Changing a minibinder against a seed plant diphosphoinositol-polyphosphate diphosphatase

The target is diphosphoinositol-polyphosphate diphosphatase from Spermatophyta: MKLDSSNGQPPLAPHLPPPQDADTDADTEEIFVPPLNFAMVDNGIFRSGFPDSANFGFLKSLRLRSVICLCPEPYPETTSEFLKDNGIRLYQFGIDGCKEPFVNIPNNTIREALKVALDVKNHPLIIHCKRGKHRTGCLVGCIRRLQRWCLSSVFDEYQRFAGAKARVSDQRFIELFDISYLKQQQLPFSCSMK

The starting binder, our first baseline, is: MFFFFFRFDDETYRNFYAQMRDLADKMRGLFKLIANGSSELDEEELRFLKEEARNEFQEFEMQYRLFRRIGLVPFFEDEYQDFRSRIRRIR

Every structure and binding effect here is a model's prediction, presumably a reasonable guess but never a measurement.

We begin with F3L/F6P/L23F/E59D. Binder F3 has no regular partner, F6 rests on target F32, F58 and S61, L23 leans on target R160, and E59 forms a salt bridge with that arginine. The candidate is predicted to destabilize the complex severely. The binder docks differently, with P6 out of contact, F23 on target M40 and D59 only grazing target M40 and N43. Losing an aromatic contact and a salt bridge together may be responsible.

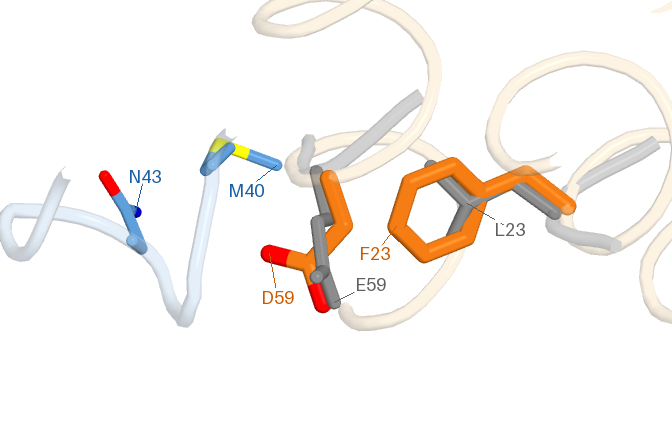
E59D and L23F near target M40 and N43, with the old binder overlaid on the new pose; old side chains are gray, new ones orange and target residues blue. Throughout, dashed lines are the polar contacts of just the one model drawn; the text follows the consensus of the predictions, so the two can differ.

In T12R/R21N/R69M/L72V, binder T12 starts against target P34 and R69 hydrogen-bonds to the backbone of target L62, while the other two touch nothing consistently. This is expected neither to help nor to hurt. R12 bonds to the P34 backbone and M69 lies against L62, so packing and hydrogen bonding may be roughly interchangeable at these spots.

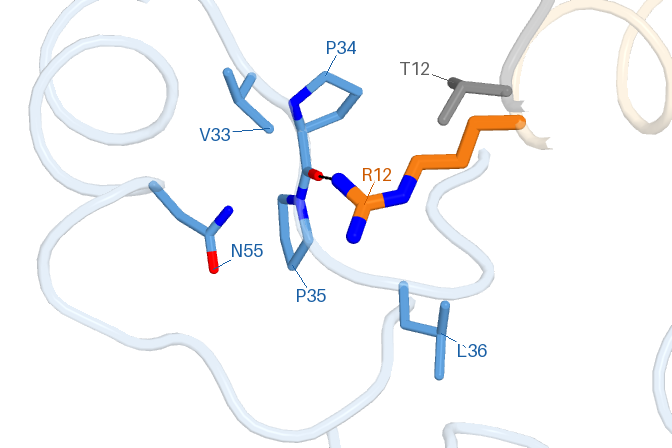
T12R beside target V33, P34 and P35, with the old binder overlaid on the new pose.

L66N/E79D changes a binder leucine seated on target F38 and M40, plus a glutamate with no partner. It is expected to hurt badly. N66 keeps only M40, and binder F16 also leaves F38 as the pose shifts. The likely cause is a polar amide on a hydrophobic patch, where it is hard to replace its hydrogen bonds to water.

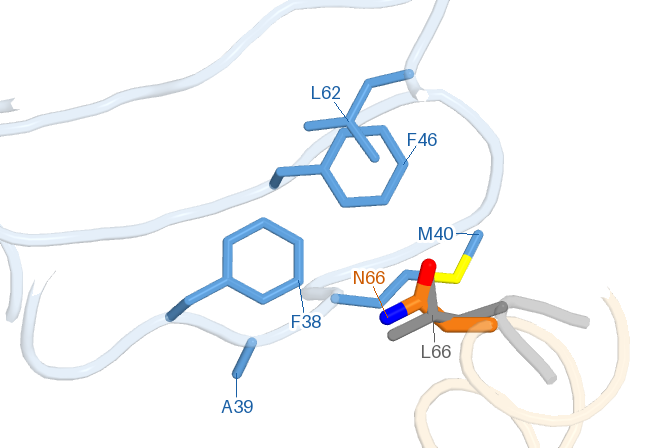
L66N among target F38, M40, F46 and L62.

F5D/N55I/Q58E/L66F alters that leucine again, along with binder F5, which lies on target P18. Binder N55 packs against target W149 and S153 and hydrogen-bonds to S153 and the C150 backbone; binder Q58 bonds to target D42, Q147 and W149. Strong destabilization is predicted. F66 reaches more hydrophobic residues, but I55 and E58 lose their partners and D5 approaches the like-charged target E29. Dismantling the hydrogen bonds around W149 probably outweighs any added packing.

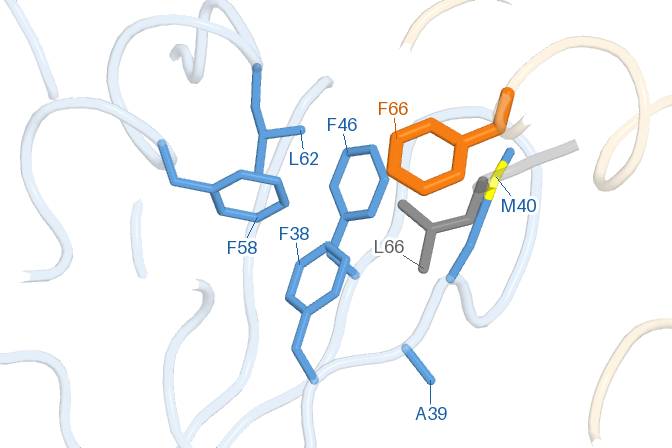
L66F among target F38, M40, F46 and L62.

Q58H/I70M replaces the same glutamine and binder I70, which only brushes target F58. The pair is predicted to stabilize the complex and becomes the baseline. H58 hydrogen-bonds to target D42 and the V41 backbone while resting on W149, and M70 settles onto target F58. Binder E52 also gains target C150 and S152. Histidine offers both a flat ring and polar nitrogens, and methionine has more reach than isoleucine, though the credit cannot be divided.

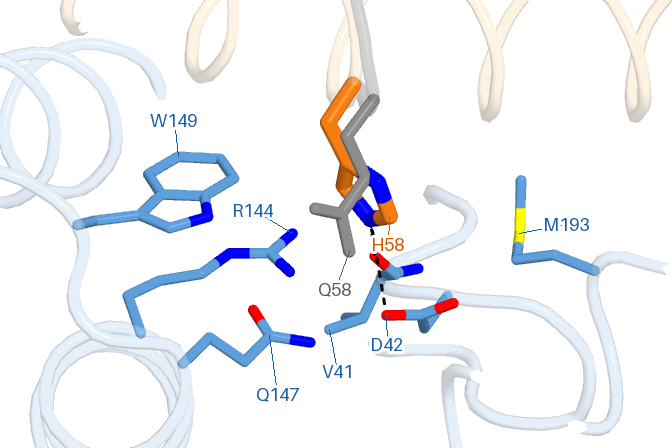
Q58H among target V41, D42, R144 and W149.

Next is R7N/Y17K/E52K/V73P. Binder R7 pairs its backbone with that of target F32, Y17 touches target P10, E52 has the contacts just described, and V73 has none. The prediction is a much less stable complex. N7 touches target I31 without the backbone bond, K17 and K52 find no partner, and binder K26 and E56 lose salt bridges. Proline may distort the third helix, but no single cause stands out.

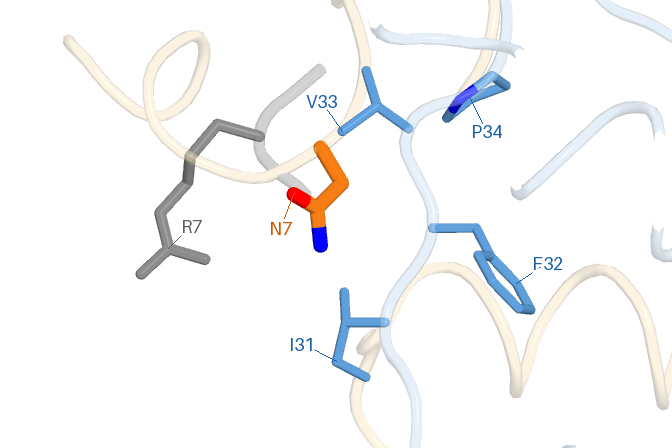
R7N beside target I31 and F32, with the old binder overlaid on the new pose.

R14E/R65K changes one binder arginine with no lasting contact and another that hydrogen-bonds to target N43. Predicted stability is essentially unchanged. E14 remains free and K65 just skims N43, suggesting that this bond contributes little.

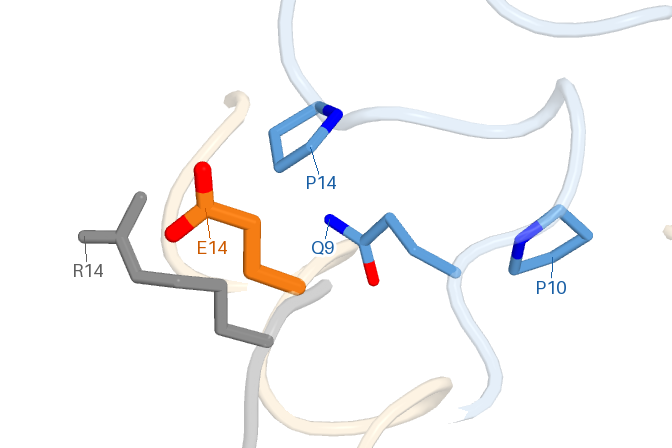
R14E near target Q9, P10 and P14.

With F5Q/N55L/R69L/M70V, the binder contacts concerned are F5 on target P18, N55 by target W149, R69 on target L62 and M70 on target F58. These changes are expected to hurt considerably. L55 still packs on W149 and S153 but cannot make side-chain hydrogen bonds. Q5 loses contact, L69 moves to target F46, and V70 hardly reaches F58. Packing alone may be a poor substitute for the asparagine's bonds.

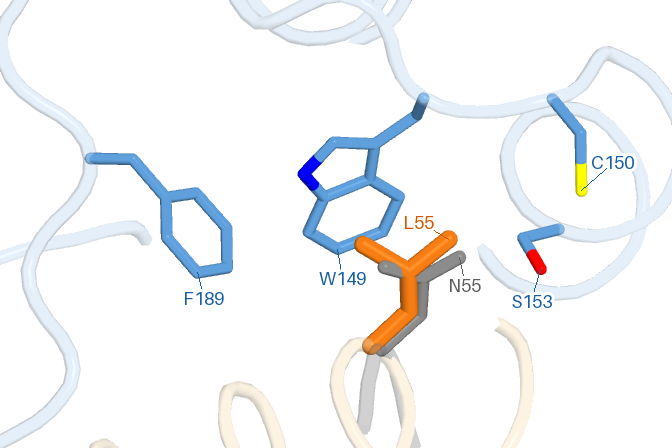
N55L beside target W149, C150, S153 and F189.

F4L/R65K combines a change at binder F4, which has no steady partner in this baseline, with another at the arginine bonded to target N43. No real effect on stability is predicted. L4 stays unengaged and K65 again only grazes N43, consistent with a dispensable bond.

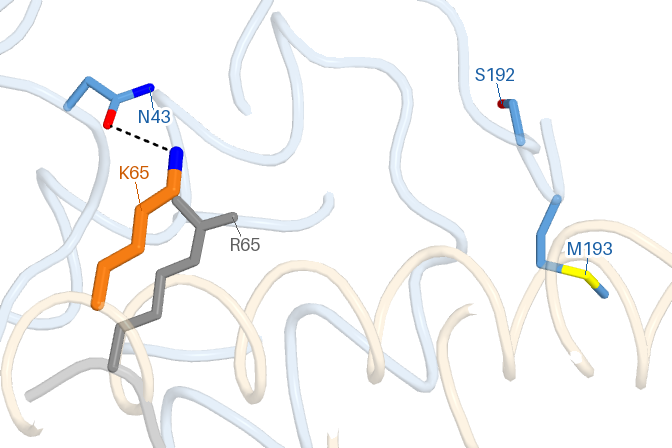
R65K near target N43, S192 and M193.

F5L/N55K replaces the binder phenylalanine on target P18 and the asparagine bonded to target C150 and S153. It is predicted to destabilize the complex greatly. No reliable pose emerges, so there are no new contacts to interpret. Lysine may simply be too long to reproduce the asparagine's close-range bonds.

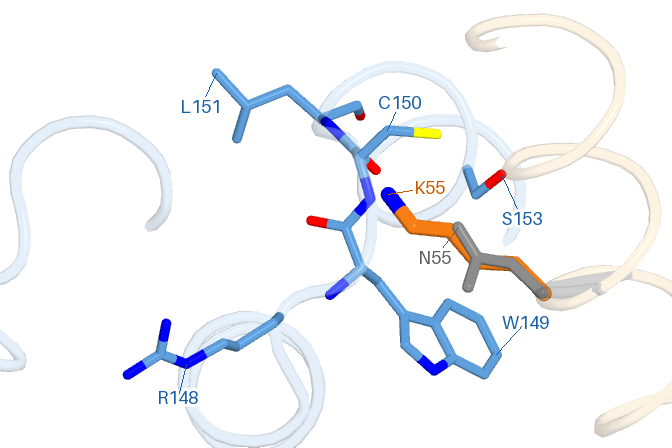
N55K near target W149, C150 and S153, with the variant overlaid on the earlier design's pose.

In Y17R/V73A, binder Y17 rests on target P10 and V73 has no partner. The expected effect is neutral. Neither replacement holds a contact, so the tyrosine's touch on the target's proline-rich loop seems to matter little.

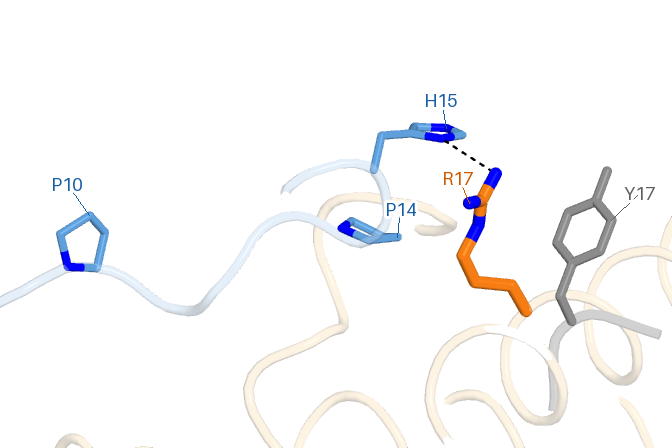
Y17R near target P10, P14 and H15.

F6L/Y17R/H58Q/M70L repeats that tyrosine change and alters binder F6, on target F32 and S61, H58, by target V41, D42 and W149, and M70, on target F58. The complex is predicted to be about as stable as the baseline. R17 is free, L6 covers target F32 and F58, L70 keeps F58, and Q58 bonds to D42 and W149. Similar chemistry apparently does the same jobs, which cautions against crediting histidine alone for the earlier gain.

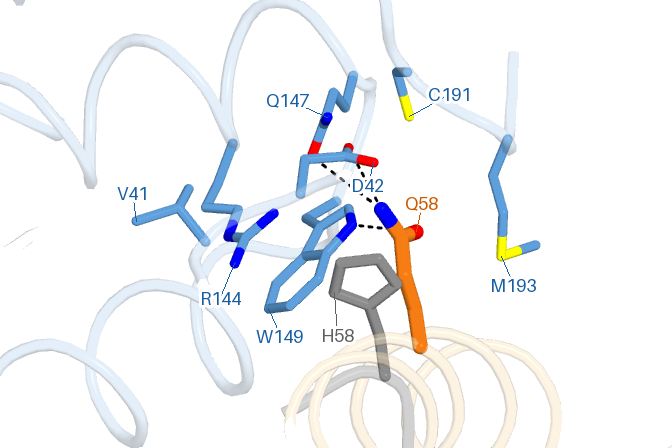
H58Q among target V41, D42 and W149.

Now consider F5P/F6G/D9S/E52K. Binder F5 lies on target P18, F6 on target F32 and S61, and D9 brushes target I31; E52 touches target C150 and bonds to S152. This set is expected to help, and it becomes the baseline. The loop rearranges: P5 takes over F32 and S61, G6 and S9 make only glancing contact, and binder F4 moves onto target F32, F58 and L62. K52 keeps the S152 bond and adds a salt bridge to target D156. Both the repacking and the charge pairing plausibly contribute, although E52K also appeared in a much poorer candidate, so its value may depend on context.

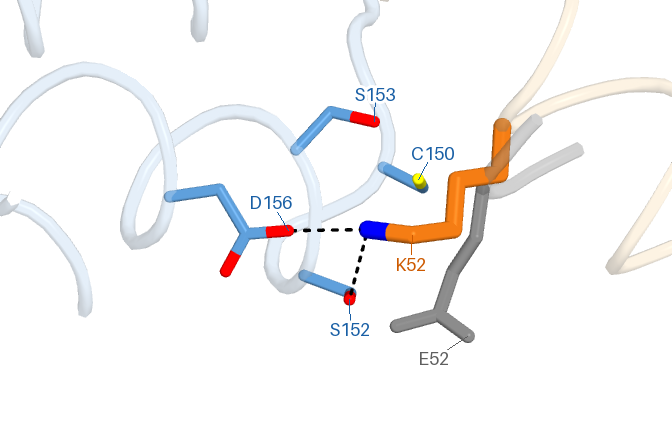
E52K beside target C150, S152 and D156.

L23D/N55Y/H58Y/M62F acts on binder L23, against target R160, M62, on target M40 and D42, and the N55 and H58 pair at target W149. H58 by now bonds to target R144 as well as the V41 backbone. A large loss of stability is predicted. Yet D23 forms a salt bridge with R160, F62 keeps its neighbours, and both tyrosines pack widely and make new hydrogen bonds. The contacts do not readily explain the result, though the original bonds from positions 55 and 58 are gone.

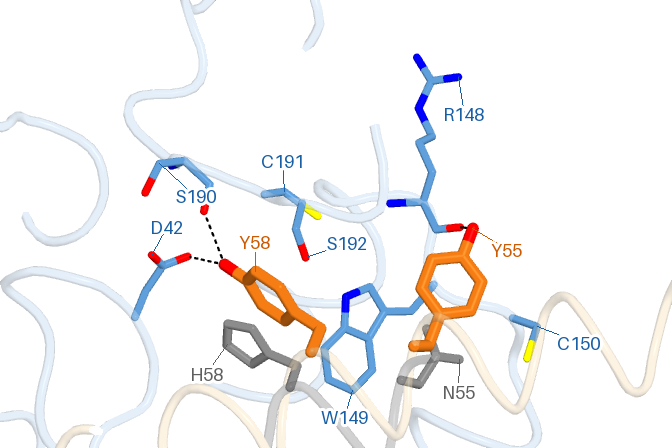
H58Y and N55Y around target D42, R148, W149 and C150.

F8A/N55I changes binder F8, which spans target F32, P34 and F58, along with the asparagine bonded to target C150 and S153. Here the changes are expected to hurt a great deal. A8 scarcely touches the target, binder F4 slips off F32, and I55 packs without hydrogen bonding. Two separate anchors are probably weakened at once.

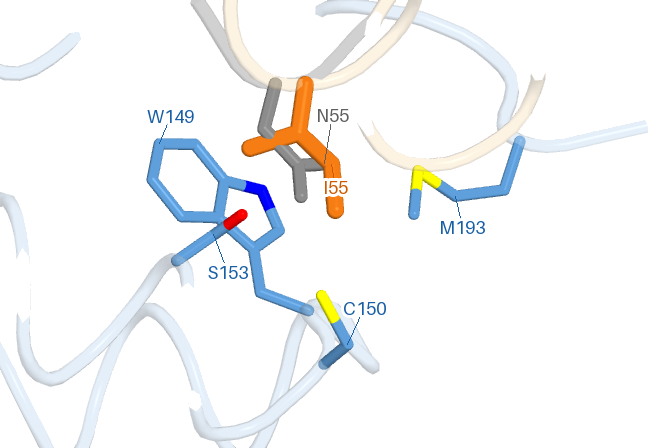
N55I beside target W149, C150 and S153.

D22E/R65K lengthens a binder aspartate with no partner and again replaces the arginine at target N43. It is predicted to leave stability much as it is. E22 only brushes target R160 and K65 now keeps the N43 bond, so the interface changes little.

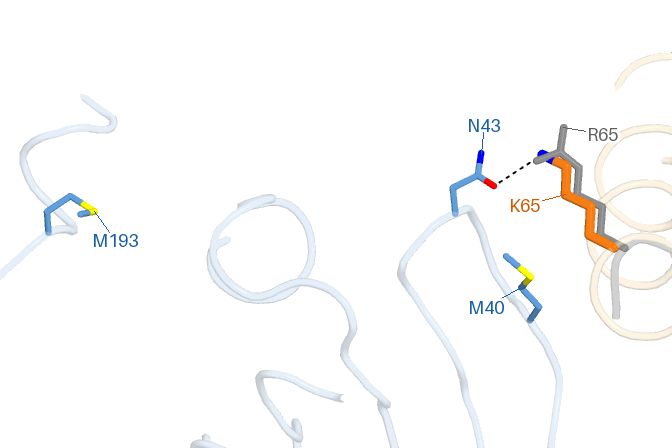
R65K near target M40, N43 and M193.

In R7W/R65F/L66V/F75R, binder R7 pairs with the target F32 backbone, R65 bonds to target N43, L66 sits on target F38, and F75 lies on target P14 and L16. Neither a clear gain nor a clear loss is expected. W7 keeps the backbone pairing, adds another with target E30, and packs on target L16, P17 and I31. V66 covers F38 and M40, while F65 barely makes contact and R75 lets go. The gains at position 7 may offset these losses.

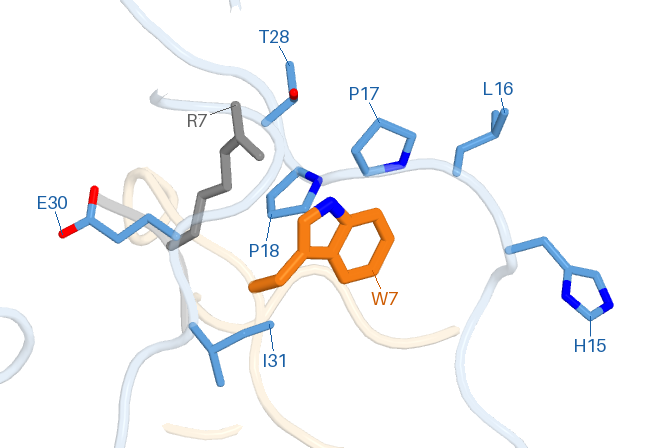
R7W among target L16, P17, E30 and I31.

The best design carries F5P/F6G/D9S/E52K/Q58H/I70M and is predicted to form a far more stable complex than the starting binder, with a confidently modelled interface: MFFFPGRFSDETYRNFYAQMRDLADKMRGLFKLIANGSSELDEEELRFLKEKARNEFHEFEMQYRLFRRMGLVPFFEDEYQDFRSRIRRIR

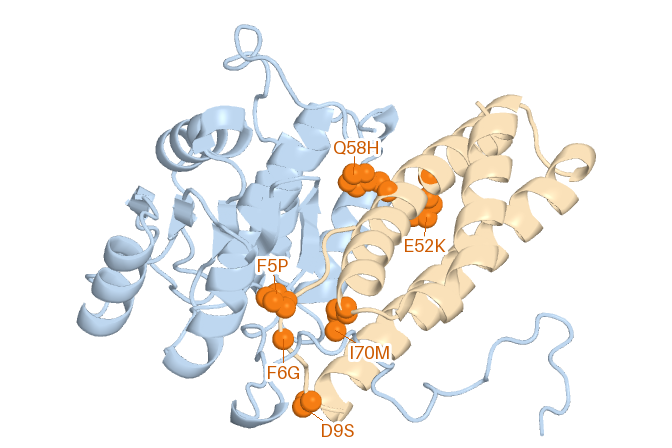
The whole final complex, with the target pale blue, the binder pale orange and side chains that differ from the start as orange spheres.

The predictions favor compact polar side chains around target W149. Keep asparagine at binder position 55, bonded to target S153 and the C150 backbone: every candidate with isoleucine, leucine, lysine or tyrosine there is expected to hurt badly, though each carries other changes. Binder position 58 suits histidine or glutamine, which both pack and hydrogen-bond; glutamate and tyrosine appear only in much poorer candidates.

They also favor hydrophobic cover for target F32, P34, F58 and L62, supplied by binder F4, P5 and F8, with position 7 paired to the F32 backbone. Binder M62 covers target M40, and position 66 needs a nonpolar side chain such as leucine or valine on target F38, rather than asparagine. Methionine or leucine is acceptable at binder position 70.

On the target's charged helix, the favored arrangement sets binder K26 and K52 against D156, and binder L23 and E59 against R160. Binder positions 14, 17, 22 and 65 look tolerant. Above all, the predictions argue against trading the hydrogen bonds near target W149 for bulk, even when larger side chains touch more of the target.